Interviewer: The target is bacterial ribosomal protein uL24: MKKFKKGDIVLVTAGKDKGKIGEITKVLPKSDAVVVKGANMYKKHVKPTQNTEGGMVSRERPLSTGKISHVQDGKQLRFAQRKKL

The starting binder is a nanobody, numbered sequentially along its chain: DVQLVESGGGLVNPGGSLRLSCAASGRTSSSNLMGWFRQAPGKEREFVVAIYGETFRYDAVSLEGRFTISRDNAKNTVYLQINSLRPEDTAVYYCASAEVRGLVDMRKVSDYDYWGQGTLVTVSS

The two are predicted to dock like this:
Amino acid sequence: MKKFKKGDIVLVTAGKDKGKIGEITKVLPKSDAVVVKGANMYKKHVKPTQNTEGGMVSRERPLSTGKISHVQDGKQLRFAQRKKL
Amino acid sequence: DVQLVESGGGLVNPGGSLRLSCAASGRTSSSNLMGWFRQAPGKEREFVVAIYGETFRYDAVSLEGRFTISRDNAKNTVYLQINSLRPEDTAVYYCASAEVRGLVDMRKVSDYDYWGQGTLVTVSS
Repeated sequence: MKKFKKGDIVLVTAGKDKGKIGEITKVLPKSDAVVVKGANMYKKHVKPTQNTEGGMVSRERPLSTGKISHVQDGKQLRFAQRKKL
Repeated sequence: DVQLVESGGGLVNPGGSLRLSCAASGRTSSSNLMGWFRQAPGKEREFVVAIYGETFRYDAVSLEGRFTISRDNAKNTVYLQINSLRPEDTAVYYCASAEVRGLVDMRKVSDYDYWGQGTLVTVSS
């Protein structure tokens, strides 16, 4: 299995973003995780101030490499993975 | 910006086959994700199949592998091969493209940036 690197396009294979594709923006080798732009988002409520409206701010949490797969290098999803999406 | 034009629709008999084309023009370097959707009368537009890059493909499970997407980068064209046609495949077929900037759901209409006008496929009953 190829190692993951920044810029790789990956398929999310588990969790709330299952079935979506996106770009790796950061690799965390010691944690066996990556950050995928827009994936594994959580919302943080930011209080309004006199100068700002406040509201919900979304941030990415790291995503385990066990929950992604490569879409690069001409590999096609296996039939079973395609059926699950 | 990308312009998409579908062609190849028509009337076919059940069990037959048809190949649709989607010619892309404009800033085609940003159309690495291409998909086909279809809309039967009175129904919502539904996902058929998508291709990312040269070879990564995903199709709707309910279509049982009868729909195959392929791509000719020299012509900036994607194709939809439809086999074993059934009357329920009657629909307007749409080509769509997207840039993968953040997460994209290949099955979701709202995640595609550019759309063609559609081409009608009618399967006789």

Where do they meet?

Designer: All structures and outcomes here are computed, not measured. The binder's CDR2 lies against the target's I9, I21, V71 and L77, and its D59 forms a salt bridge with target R82. In CDR3, L103 and V104 make backbone hydrogen bonds to the target's K37 and I21.

Interviewer: How does a candidate with Y52W and R101W fare?

Designer: It scores far below the start, with no reliable pose. Binder Y52 normally rests on the target's I9, I21 and V71, and R101's backbone bonds to target K37. Either tryptophan may be too bulky.

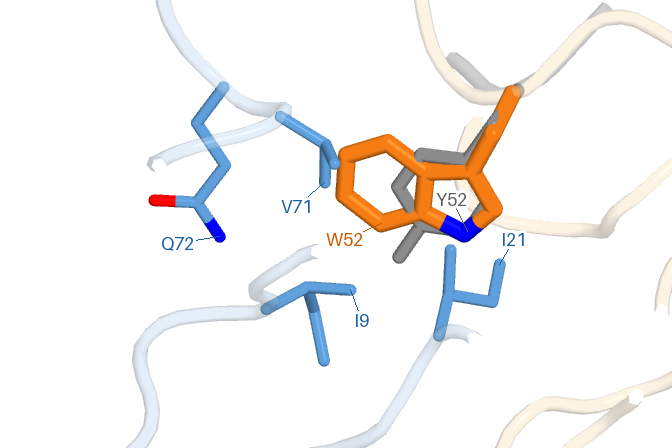
Y52W beside target I9, I21 and V71, with the old side chain gray, the new orange and target residues blue. The close-ups each come from a single predicted structure, whose polar contacts are dashed; the description keeps to bonds found in a majority of the models.

Interviewer: What about T55N, Y58D and G102V?

Designer: That scores above the start and becomes the incumbent. Binder V102 settles against target K37, which glycine only grazed. Yet N55 loses threonine's hydrogen bond to target G74, and D58 keeps target L77 while releasing R82 and L85. Valine's added packing may help, but no substitution is isolated.

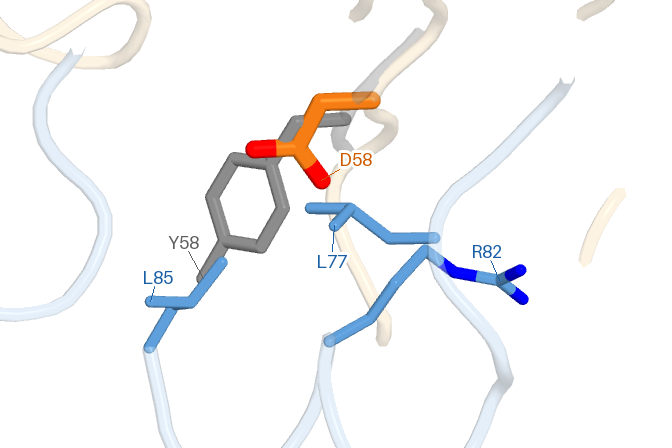
Y58D near target L77, R82 and L85.

Interviewer: And D58F with R101S?

Designer: The pair scores below the incumbent. Binder F58 reaches the target's hydrophobic L11, I21, L77 and F79, but the pose shifts, and binder V61, V100 and V102 each lose a contact, perhaps outweighing that gain.

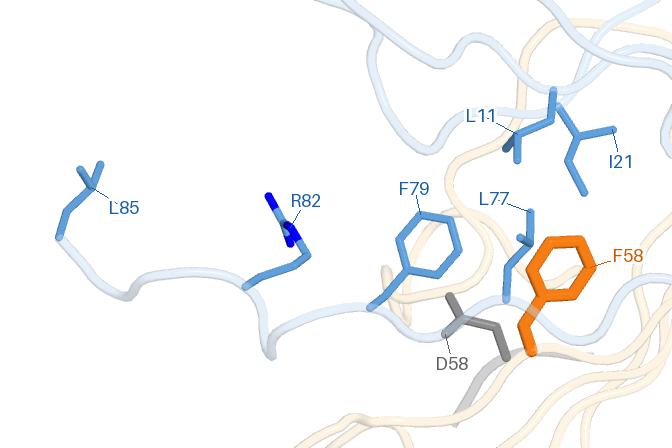
D58F among target L11, I21, L77 and F79.

Interviewer: D59E, V100F and V102W?

Designer: They score far below, without a dependable pose. Binder V100 sits on the target's I9, I21 and G22, where a ring may not fit. Lengthening D59 could also disturb its salt bridge to target R82.

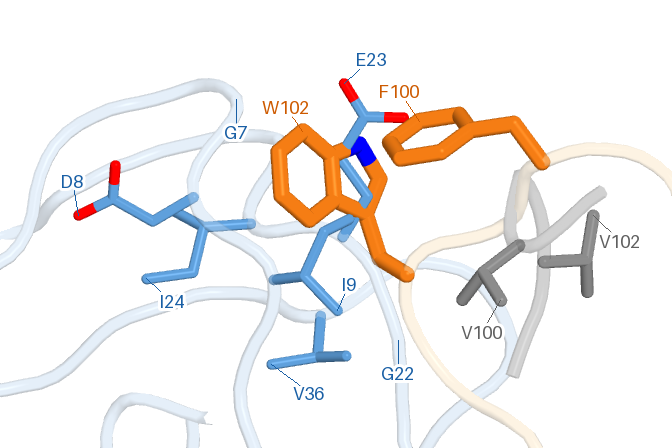
V100F and V102W overlaid on the incumbent's pose near target I9, G22 and E23.

Interviewer: How about Y52K, D58N and V100L?

Designer: This candidate scores far below, and its placement is uncertain. Lysine brings charge to the hydrophobic patch around target I9 and I21, while leucine changes the shape meeting that same patch. Either could be costly.

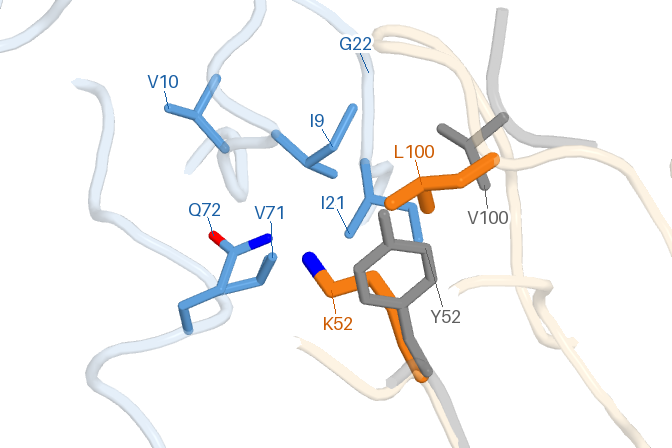
V100L and Y52K overlaid on the incumbent's pose near target I9, I21 and V71.

Interviewer: R57D, V102E and R107Q?

Designer: They score below the incumbent. Binder E102 still meets target K37, but the pose moves. Position 57 loses its backbone bond to target L77, and binder D59 its salt bridge to target R82, suggesting a loosened CDR2.

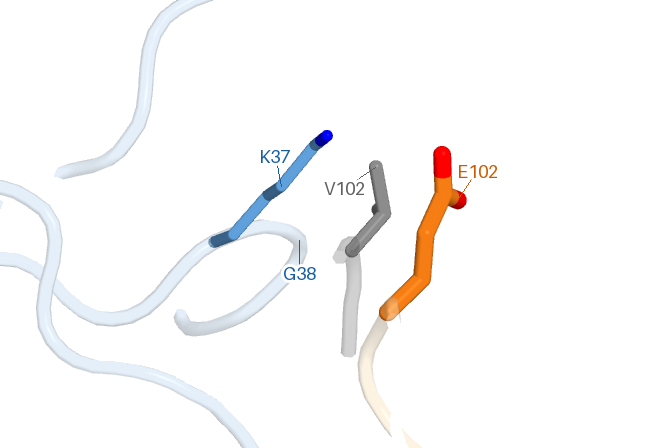
V102E beside target K37 and G38.

Interviewer: What happens with N55H, V100Y and D105Y?

Designer: The candidate scores far below, and no pose is trustworthy. Tyrosine may crowd the site of binder V100, and replacing D105 removes a negative charge beside target K20.

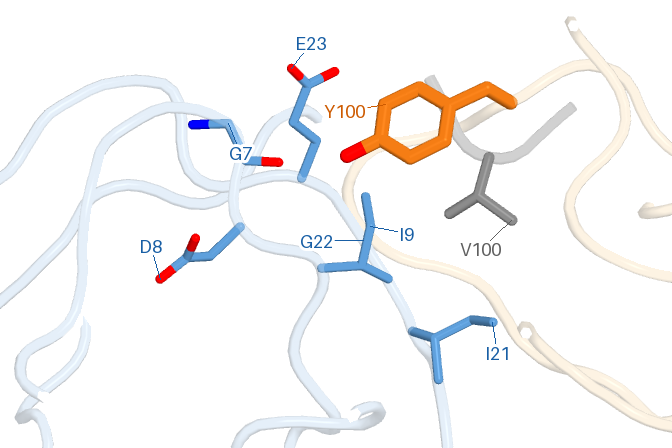
V100Y overlaid on the incumbent's pose near target I9, I21 and G22.

Interviewer: N55T, R101S and R107E?

Designer: These score about level, so the incumbent stays. Binder S101 gains a backbone bond with target E23, E107 loses arginine's contact with target L85, and position 55 remains peripheral. The gain and loss may cancel.

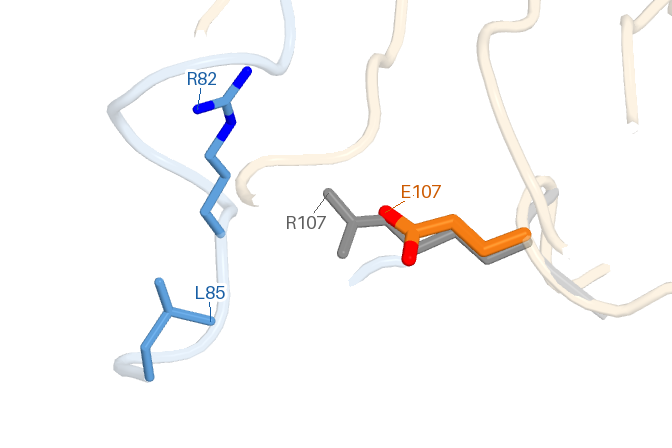
R107E near target R82 and L85.

Interviewer: And R101E with R107W?

Designer: That scores far below, with no credible pose. Binder R101 lies near target E23, so glutamate could be repelled. Tryptophan may also fit poorly where R107 meets target L85.

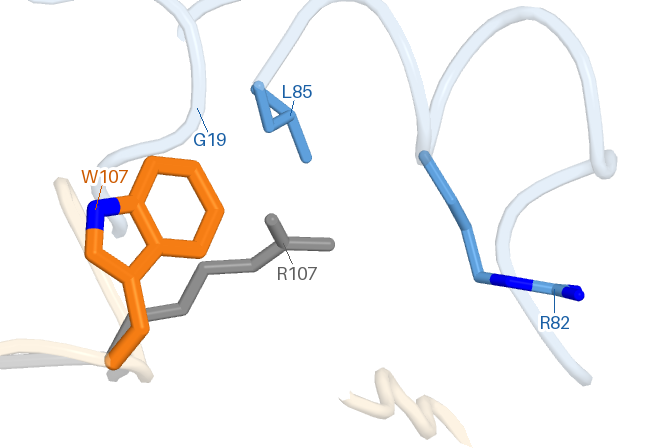
R107W overlaid on the incumbent's pose near target G19, R82 and L85.

Interviewer: F56W, D58N and L103P?

Designer: They score below, in a different pose. Binder L103 normally nestles among the target's D17, K20, I21, G38 and A39 and bonds to K37's backbone. Proline, lacking an amide hydrogen, loses that bond and most of the packing. Binder W56 keeps only target L11 of phenylalanine's partners.

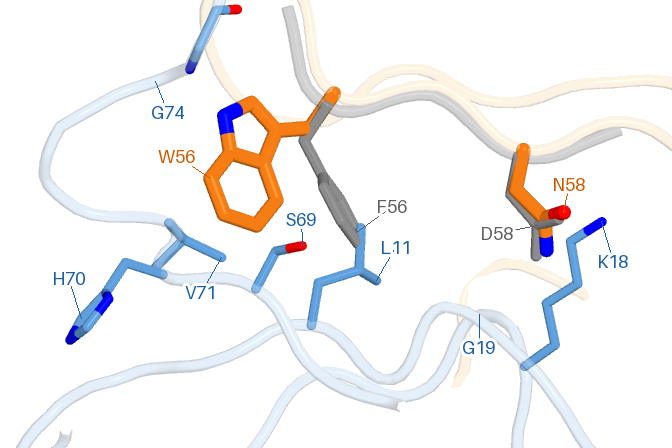
F56W and D58N near target L11, K18 and V71, with the old binder overlaid on the new pose.

Interviewer: What of S31R and R101S?

Designer: This pair scores above the incumbent and replaces it. In CDR1, where serine made no steady contact, R31 bonds to target G7's backbone, lies along I9 and forms a salt bridge with E23. Binder S101 hydrogen-bonds to that glutamate too. R101S brought no advance in other combinations, so R31 or the pairing probably matters.

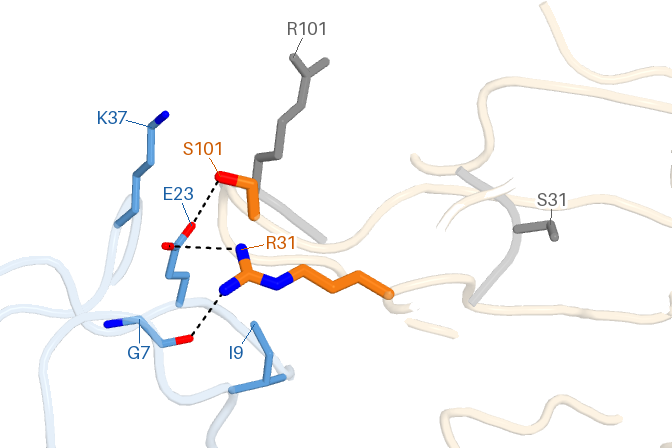
R101S and S31R around target G7, I9 and E23.

Interviewer: Y52F, E54R and M106P?

Designer: They score roughly even, and none is kept. Binder F52 preserves tyrosine's packing and adds target Q72, suggesting the hydroxyl is dispensable. Binder R54 only brushes the target, and P106 gives up methionine's contact with target I21.

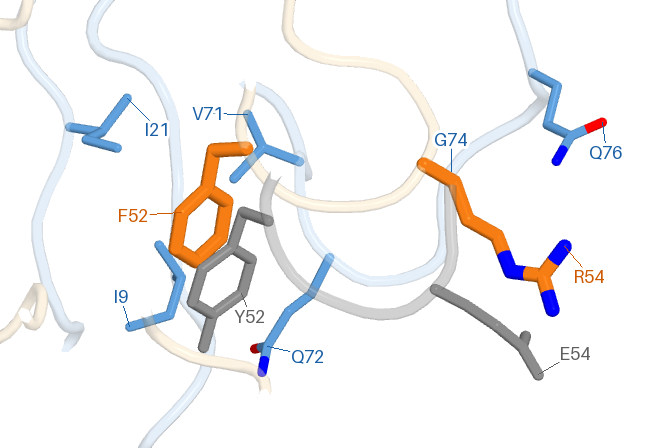
Y52F and E54R near target I9, I21, V71 and Q72.

Interviewer: Y52A, F56R and D105H?

Designer: This one scores far below, with no settled pose. Both binder rings that cover target V71 disappear, and an arginine replaces the one against target L11 and L77. Lost hydrophobic packing is a plausible cause.

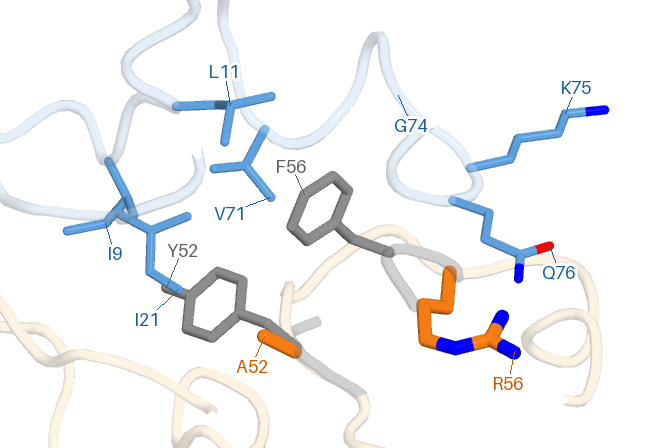
F56R and Y52A overlaid on the incumbent's pose near target I9, L11 and V71.

Interviewer: D58F, S101W and L103H?

Designer: They score far below, and the placement is unreliable. Tryptophan removes the binder hydroxyl beside target E23, and histidine puts a polar ring in leucine's niche by target I21 and A39. Either might unseat CDR3.

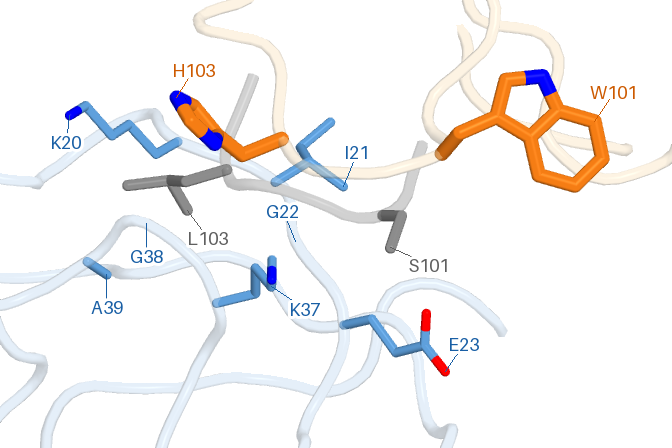
L103H and S101W near target I21, E23, K37 and A39.

Interviewer: E54R, D58F and M106P?

Designer: The candidate scores above the incumbent and takes over. Binder R54 forms a salt bridge with target D73, F58 covers the target's I21, L77 and F79, and P106 also meets F79. Framework E44 and E46 gain salt bridges to target K83 and R82, though binder R38 comes near the like-charged R82. Each substitution has appeared before without an advance, so the benefit seems to depend on context.

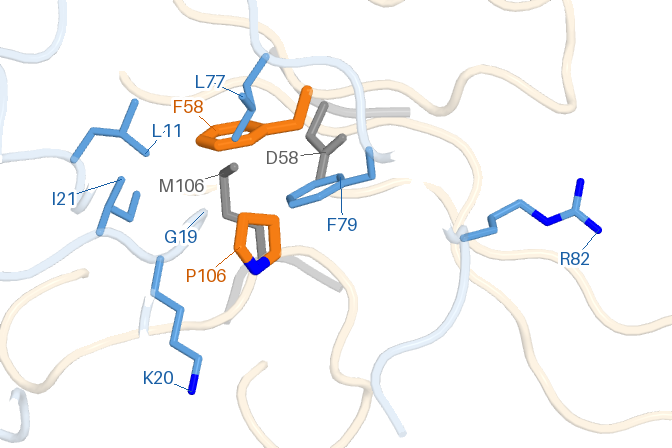
D58F and M106P around target I21, L77 and F79.

Interviewer: F58Y, V100I and L103V?

Designer: They score far below. Binder Y58 loses target L77, I100 loses target G22, and V103 loses target D17. Binder R31's packing on target I9 and E44's salt bridge also go. Even conservative substitutions may spoil a close fit.

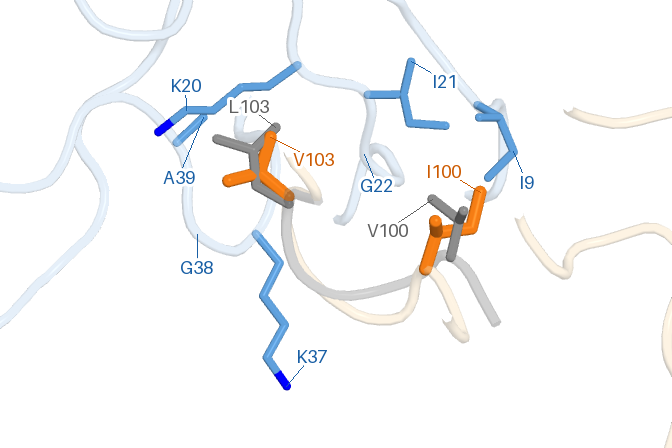
L103V and V100I near target I9, K20, I21 and G22.

Interviewer: F58I, D59S and L103V?

Designer: That scores far below, with no convincing pose. Serine cannot keep binder D59's salt bridge, by now with target R78, and the smaller residues at 58 and 103 probably leave gaps.

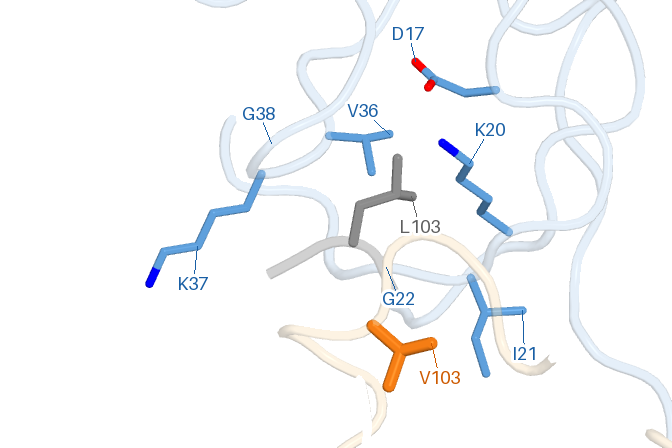
L103V overlaid on the incumbent's pose near target D17, K20 and K37.

Interviewer: Which design is best overall?

Designer: The one carrying S31R, E54R, T55N, Y58F, R101S, G102V and M106P. It scores far above the start, with a confidently predicted interface: DVQLVESGGGLVNPGGSLRLSCAASGRTSSRNLMGWFRQAPGKEREFVVAIYGRNFRFDAVSLEGRFTISRDNAKNTVYLQINSLRPEDTAVYYCASAEVSVLVDPRKVSDYDYWGQGTLVTVSS

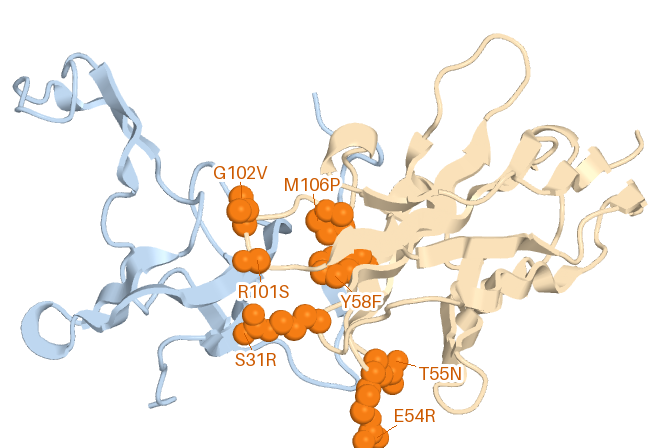
The final complex, target pale blue and binder pale orange, with side chains that differ from the start as orange spheres.

Interviewer: What does this target want from a binder?

Designer: The predictions favor aromatic rings at binder 52, 56 and 58 over the target's I9, I21, V71, L77 and F79, with valine at 100 and leucine at 103. Backbone bonds from both CDR2 and CDR3 hold this core in place. Around it, they favor binder R31 and S101 at target E23, binder R54 at target D73, and binder D59 at target R78.

They disfavor enlarging V100, replacing L103, putting tryptophan at 52 or 101, and introducing charge at 52 or 56. Those substitutions all came in combinations, so each warning is an inference.